Biochemist: The target is an acyl-CoA thioester hydrolase from Pseudoteredinibacter: MLIEHFMPRFCETDALGHINNVSYSAWVEQSRTSLLMNRDVIRFADGFNFVLANVNMDFMAEGYFGQQVSNHSWISELGRSSLSIRTDIFQEQRQLLKARSTLVYFDLQQKKTCPMPDEFRALIENSASYRPD

The starting minibinder is: SEIERAFAGLRRQPPAEQRRILEEDLRDVRAQRRAGPGTQPRRVQAGFEEFEETAEALLAELDS

A model of the two together, with the target as the first chain:
């Protein structure tokens, strides 16, 4: 599991100090990037990458400026051509958001889904951030 | 106000952390205001203005 801490910026709020829903999407995207870049899983030079196929977000509670945010992310499912990432967002003990993202391994030139390399699957399967449901 | 609530959370942080956060956010808010409001509603513009004024006052208090 990857845990990241940061302070929300005031410009990430509705200008009344409540975190904007758009800001949560940006934080979920950042958690996906941080999680996958630690694996060196992106191979732009080879013309392949994960692309986002679906995101589901449940807004659990209102978030506020001036309090630290904790982003918890992990890979929850691993298929032949896809993986799922969960992201839970907190301020202290209060859960703000629950997200589920599905990414597909993609041939950027042919613009189609393809199986991820076996060595790549093995790296993910042996990772501490792989926590299957 | 809701902005007062937002600053209440900040005021519970150590003074050095309060200063760091205020300076970073003032930089962002000032840059956004210099770029112009674009299509922002007037109430959002007023919120950024109130934040800037309040943050400046708090920084002055922390420096005293």
């Amino acid at each position: 599991m990857l845990i990241e801490h940061f302070m929300p910026r005031f410009c990430e709020t509705d200008a009344l100090g409540h975190i904007n829903n758009v800001s949560y999407s940006a934080w979920v995207e950042q958690s996906r990037t941080s999680l996958l870049m630690n694996r060196d899983v992106i191979r732009f030079a080879d013309g392949f990458n994960f692309v986002l196929a679906n995101v589901n977000m449940d807004f659990m509670a209102e978030g506020y400026f001036g309090q630290q945010v904790s982003n918890h992310s992990w890979i929850s499912e691993l298929g032949r051509s896809s993986l799922s990432i969960r992201t839970d967002i907190f301020q202290e003990q209060r859960q703000l958001l629950k997200a589920r993202s599905t990414l597909v391994y993609f041939d950027l030139q042919q613009k189609k889904t393809c199986p991820m390399p076996d060595e790549f699957r093995a790296l993910i399967e042996n990772s501490a951030s792989y926590r299957p449901d | 106000s809701e902005i007062e609530r937002a600053f209440a959370g900040l005021r519970r942080q150590p003074p050095a952390e309060q200063r760091r956060i205020l300076e970073e956010d003032l930089r962002d808010v000032r840059a956004q205001r210099r770029a112009g409001p674009g299509t922002q509603p007037r109430r959002v513009q007023a919120g950024f203005e109130e934040f800037e004024e309040t943050a400046e006052a708090l920084l002055a208090e922390l420096d005293s």

Structural biologist: Every structure and effect on binding here is a computed estimate, presumably reasonable, but not a measurement.

Biochemist: The first round changes binder Glu2 to Asn, Glu24 to Gln, Asp28 to Glu and Phe48 to Val. Your verdict: tighter, looser or the same?

Structural biologist: Looser, by prediction. The replacements span all three helices, but neither design is placed reliably on the target, so contacts cannot explain it. The start remains our reference, the best design so far, on which each round builds.

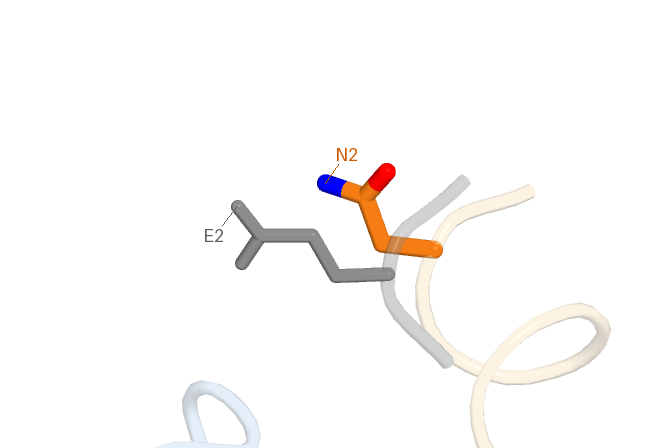
Binder Glu2 to Asn with the designs superimposed, old side chain gray and new orange; target residues, blue elsewhere, are too distant to draw. The close-ups each come from a single predicted structure, whose polar contacts are dashed; some don't hold up in repeat predictions, and the text doesn't count them.

Biochemist: Weaker or stronger with Glu24 to Leu?

Structural biologist: Neither, as modelled. Helix 2 trades a charge for a hydrophobic side chain, and the docking stays uncertain. The reference stands.

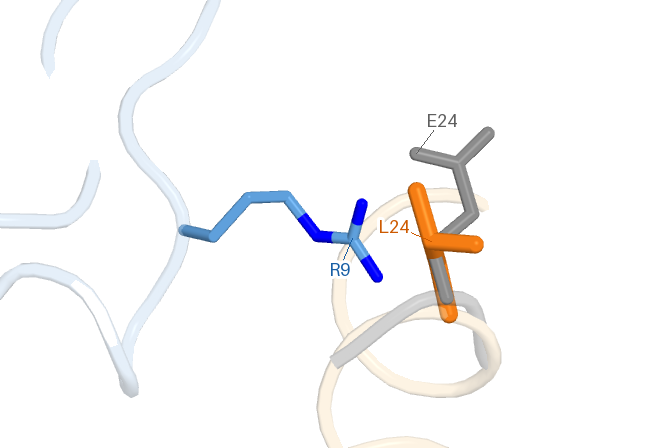
Binder Glu24 to Leu, with target Arg9.

Biochemist: Against the reference, is a variant with Ala6 to Trp, Arg12 to Tyr, Asp25 to Met and Phe51 to Leu tighter or looser?

Structural biologist: Predicted looser, and discarded. Helix 1 gains aromatic rings, helix 2 loses an acid and helix 3 loses a ring, but no dependable complex shows which matters.

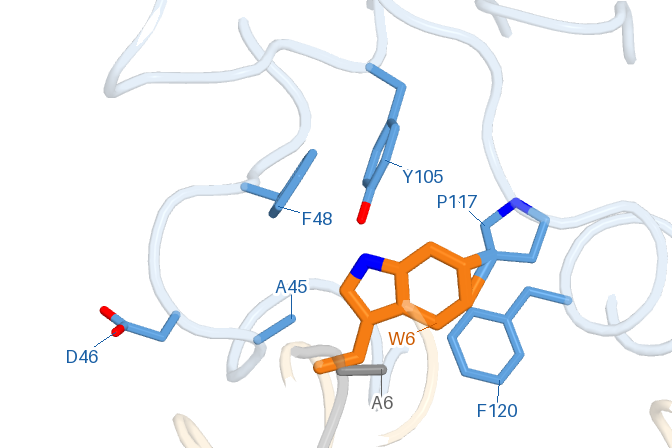
Binder Ala6 to Trp, designs superimposed, with target residues including Phe48, Tyr105 and Phe120.

Biochemist: Good or bad for binding: Gly9 to Ala, Arg20 to Asn, Asp28 to Phe and Phe48 to Thr?

Structural biologist: Bad, in the prediction, so none is kept. As in the first round, helix 3 loses the Phe48 ring, though the accompanying replacements and unresolved placement leave the cause open.

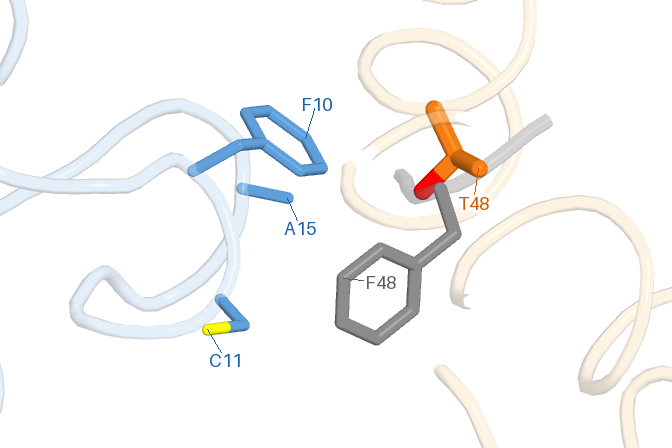
Binder Phe48 to Thr, with target Phe10, Cys11 and Ala15.

Biochemist: What is the verdict on Phe51 to His alone?

Structural biologist: Looser binding is expected, so Phe51 stays. There are no trustworthy contacts to compare, but histidine is smaller and more polar, suggesting that this helix 3 position prefers a large hydrophobic ring.

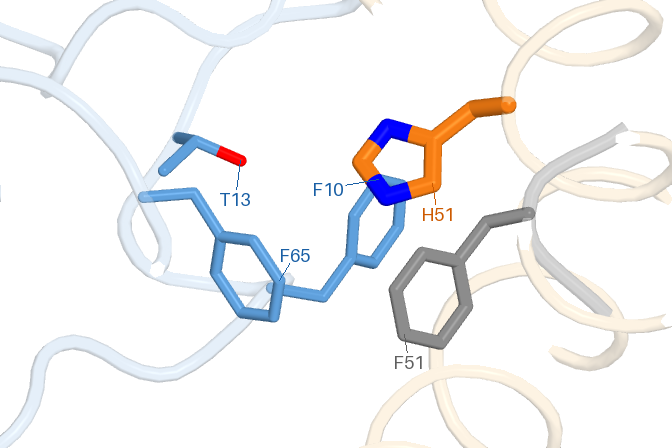
Binder Phe51 to His, with target Phe10, Thr13 and Phe65.

Biochemist: Does Asp28 to Glu make binding weaker or stronger?

Structural biologist: Neither, by prediction. Lengthening this helix 2 acid leaves the binder without a settled position, and the reference is unchanged.

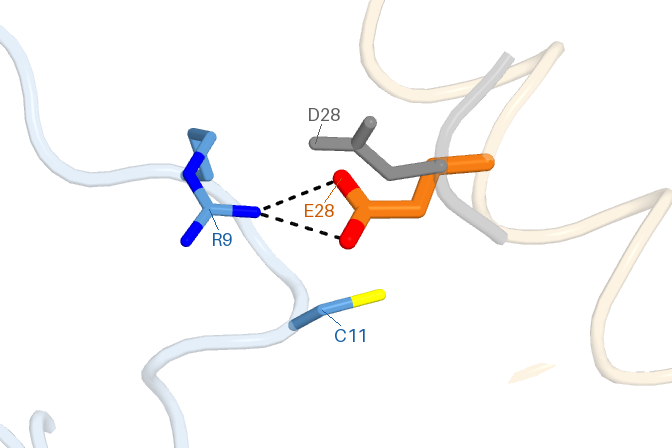
Binder Asp28 to Glu, with target Arg9 and Cys11.

Biochemist: Is Glu24 to Gln tighter or looser than the reference?

Structural biologist: Neither; computed affinity roughly matches, and Glu24 stays. The docking is still unclear, but with leucine also tolerated, this charge seems dispensable in the starting design.

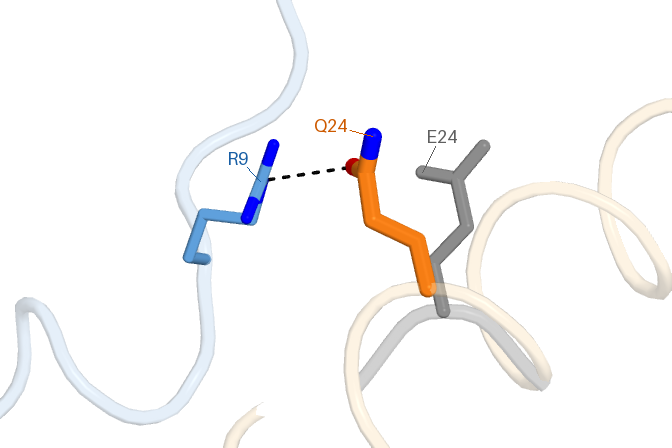
Binder Glu24 to Gln, with target Arg9.

Biochemist: Are Glu2 to Pro, Asp25 to Gln, Val29 to Thr and Val44 to Thr good or bad together?

Structural biologist: Neither, as modelled, and they are set aside. Spread over all three helices, they might each be neutral or might cancel; no reliable interface tells us which.

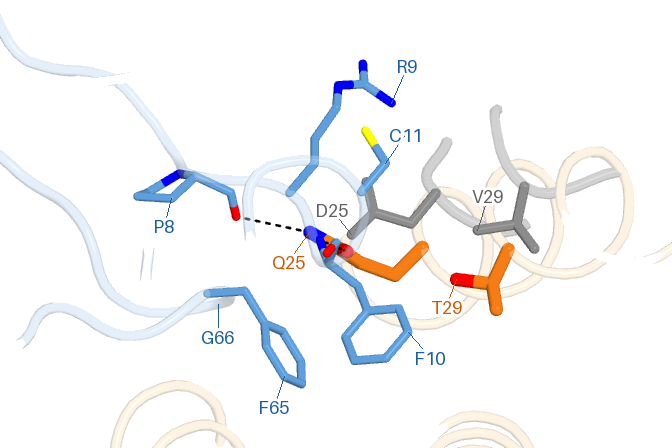
Binder Asp25 to Gln and Val29 to Thr, with target residues including Arg9, Phe10 and Phe65.

Biochemist: Your call on Ala6 to Leu with Val44 to Tyr: tighter, looser or the same?

Structural biologist: Predicted about the same. Extra bulk on helices 1 and 3 yields no convincing binding mode, so the start is still the reference.

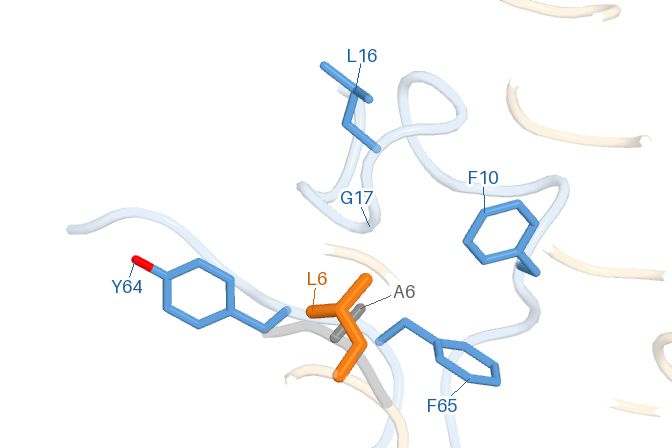
Binder Ala6 to Leu, with target residues including Leu16, Tyr64 and Phe65.

Biochemist: Weaker or stronger with only Val44 to Thr?

Structural biologist: Stronger, by prediction, and it becomes the reference. The previously unsettled binder now has a credible position, with Thr44 in helix 3 resting against target Ala15. Threonine swaps a methyl for a hydroxyl, but shows no hydrogen bond to the target that explains the gain. It was also in the neutral eighth round, where its companions presumably masked the benefit.

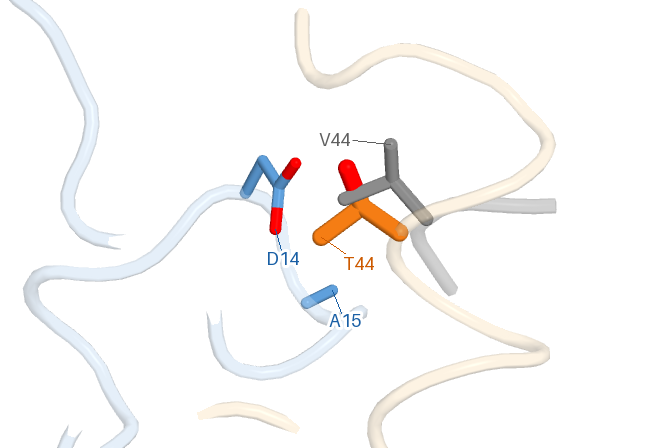
Binder Val44 to Thr, with target Asp14 and Ala15.

Biochemist: Relative to that reference, do Ala6 to Gly, Gly9 to Lys, Gln13 to Arg and Gln32 to Arg tighten or loosen binding?

Structural biologist: They tighten predicted binding and all carry forward. In helix 1, Ala6 lies against target Gly17, Tyr64 and Phe65, whereas glycine only grazes Phe65 and Gly66. Gly9 skims target Gly66 and Gln67; lysine leans on Gln67 and forms a salt bridge with target Glu92. Loop residue 13 goes from brushing target Gly66 to contacting target Met7 and hydrogen bonding to Gln68. In helix 2, Arg32 firms up a faint contact with target Cys11.

Elsewhere, binder Glu2 shifts from target Leu16 and His18 to Tyr64, binder Ile3 gains target Phe10, and binder Leu10 loses target Phe65. The longer side chains plausibly help through their reach, but none is tested alone.

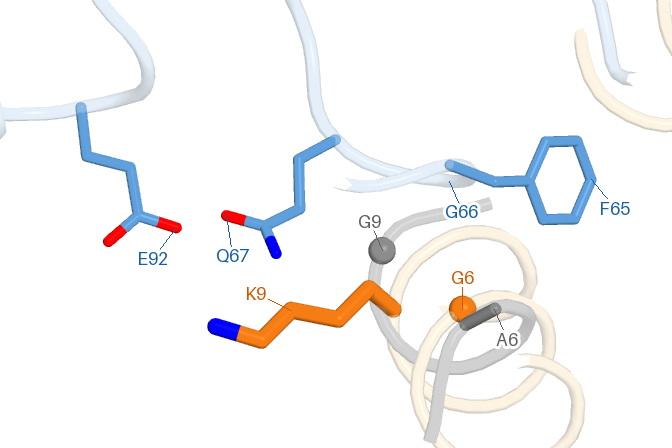
Binder Ala6 to Gly and Gly9 to Lys, designs superimposed, with target Phe65, Gly66, Gln67 and Glu92.

Biochemist: Good or bad: Gly6 to Ala, Ala16 to Glu, Arg32 to Gln and Phe48 to Lys?

Structural biologist: Very bad for predicted binding, and all are dropped. The binder loses its defined placement. Positions 6 and 32 merely revert, and Ala16 in helix 2 has no lasting target contact. Phe48, however, sits against target Phe10 and Ala15. Putting a charge on that nonpolar patch is the likeliest cause, though unproven.

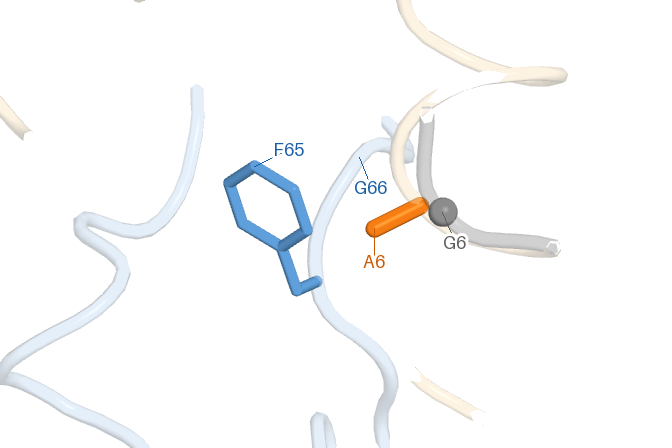
Binder Gly6 to Ala, designs superimposed, with target Phe65 and Gly66.

Biochemist: What is your verdict on Asp28 to Glu with Thr44 to Ile?

Structural biologist: Tighter, as computed, giving a new reference. Glu28 preserves aspartate's salt bridge to target Arg9 and its contact with Cys11. Ile44 keeps threonine's now light contacts with target Asp14 and Ala15 and also brushes Leu16, while binder Val29 gains target Phe10. Added nonpolar contact may explain it. Asp28 to Glu was neutral earlier, but in another background, so isoleucine cannot take sole credit.

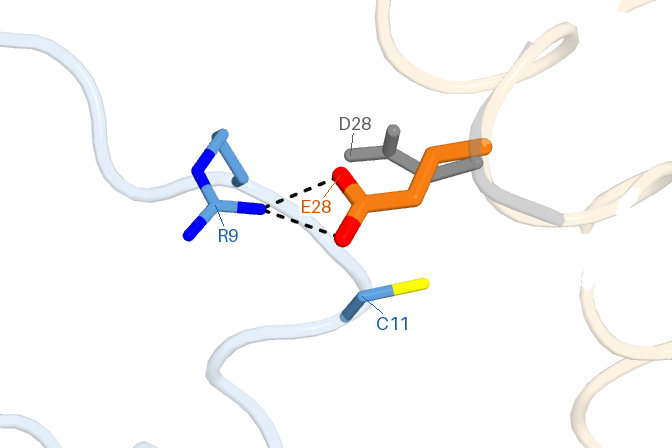
Binder Asp28 to Glu, with target Arg9 and Cys11.

Biochemist: Weaker or stronger with Glu24 to Ser, Asp25 to Met, Gly38 to Asp and Arg43 to Glu?

Structural biologist: Far weaker, by prediction, with no reliable docking left, so the reference holds. In it, Glu24 and loop residue Gly38 make no persistent target contact, and Arg43 in helix 3 only grazes target Leu16. Asp25 lies against target Arg9 and hydrogen bonds to the target's Phe10 backbone. Methionine is poorly suited to that bond, making it my main suspect.

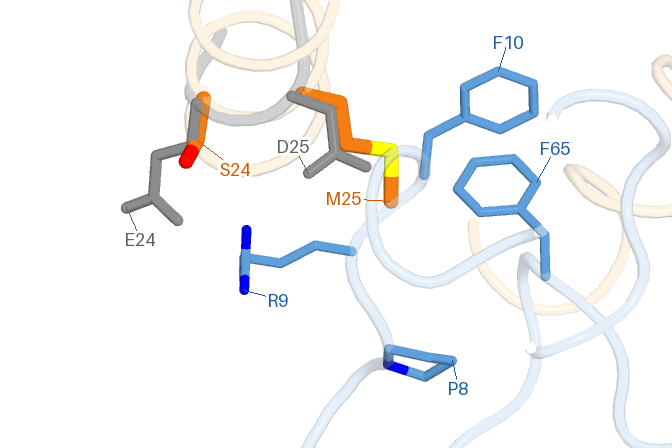
Binder Asp25 to Met and Glu24 to Ser, designs superimposed, with target Pro8, Arg9, Phe10 and Phe65.

Biochemist: Compared with the reference, how does a variant with Glu2 to Asp, Gly6 to Asn, Arg13 to Gln and Phe51 to Leu bind?

Structural biologist: Much more loosely, as modelled, and it is discarded. Its placement becomes uncertain. In the reference, Glu2 meets target Gly17, His18 and Tyr64, Arg13 meets target Met7, and Phe51 meets target Phe10 and Phe65. Each shrinks, while Asn6 adds bulk near target Phe65 and Gly66. Losing the ring fits the earlier Phe51 results, but any of these could contribute.

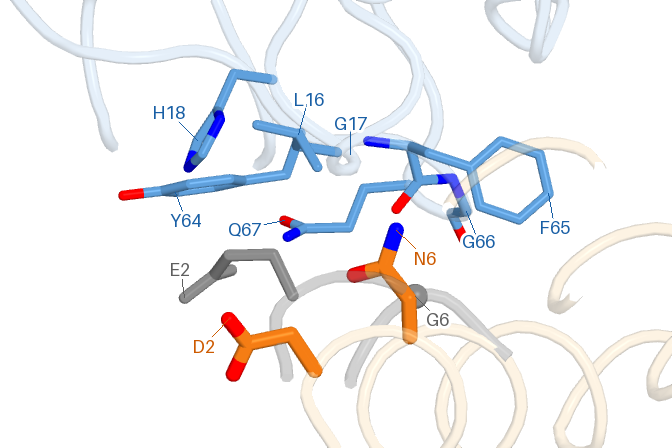
Binder Glu2 to Asp and Gly6 to Asn, designs superimposed, with target residues including His18, Tyr64 and Phe65.

Biochemist: Is Asp25 to Ser good or bad for binding?

Structural biologist: Very bad, in the prediction, so the reference stays. Serine loses the contact with target Arg9 and the bond to the Phe10 backbone, merely skimming target Phe10 and Phe65. Binder Arg13 also leaves target Met7. Binder Leu10 gains a backbone hydrogen bond with target Gly66, and binder Ile21 reaches target Phe65, apparently without compensating. In this setting, the shorter, uncharged side chain seems unable to anchor helix 2.

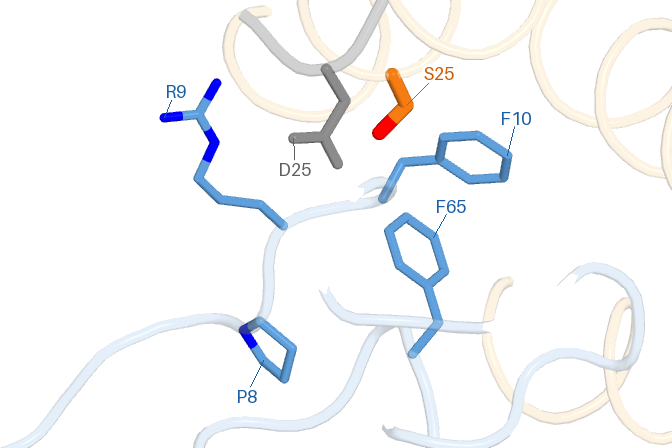
Binder Asp25 to Ser, with target Pro8, Arg9, Phe10 and Phe65.

Biochemist: Your verdict on Arg13 to Tyr, Asp25 to Ser, Gln40 to Leu and Thr54 to Leu?

Structural biologist: Tighter, by prediction, and all are kept. Where Arg13 contacts target Met7, tyrosine's broad ring covers Met7, Gln67 and Gln68, and the residue hydrogen bonds to the Gln68 backbone. Ser25 gives up aspartate's contact with target Arg9, but this time keeps the bond to the target's Phe10 backbone and rests against that residue. Position 40, in a loop, and position 54, in helix 3, make no consistent target contact before or after.

Binder Leu10 again bonds to the backbone of target Gly66, binder Glu17 and Ile21 gain target Met7 and Pro8 respectively, and binder Val29 loses target Phe10. Perhaps Tyr13 reseats the binder so that serine can reach, though the leucines could act indirectly. A replacement that hurts alone can belong to an improved combination.

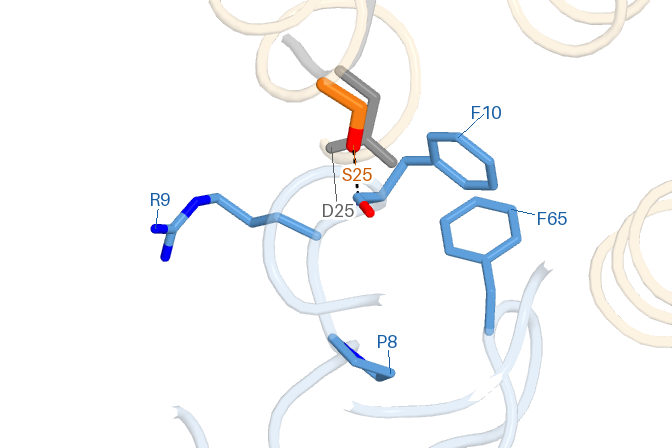
Binder Asp25 to Ser within the combined variant, with target Pro8, Arg9, Phe10 and Phe65.

Biochemist: Which design is best overall?

Structural biologist: That one, with a confidently modelled interface and far better predicted binding than the start: SEIERGFAKLRRYPPAEQRRILEESLREVRARRRAGPGTLPRRIQAGFEEFEELAEALLAELDS

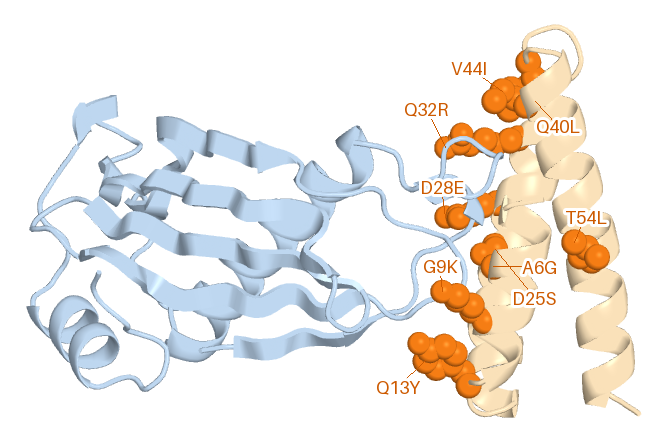
The final complex, target pale blue and binder pale orange, with side chains that differ from the start as orange spheres.

Biochemist: What does this target want from a binder?

Structural biologist: The predictions favor hydrophobic cover for target Phe10, Ala15 and Phe65, centred on binder Phe48 and Phe51 and supported by Ile3, Phe7, Leu10 and Ile44. Around it, they favor hydrogen bonds to the target's backbone: binder Leu10 to Gly66, Tyr13 to Gln68, and a short polar residue at 25 to Phe10. Aspartate serves there, while serine does so only alongside its companion replacements. Binder acids at 24 and 28 pair with target Arg9, Ile21 lies along target Met7 to Arg9, and long side chains at 9 and 13 reach target Gln67 and Met7.

They argue against shrinking or adding polarity to binder Phe51, probably Phe48 too, and against any replacement at 25 that sacrifices its hydrogen bond to the target's backbone.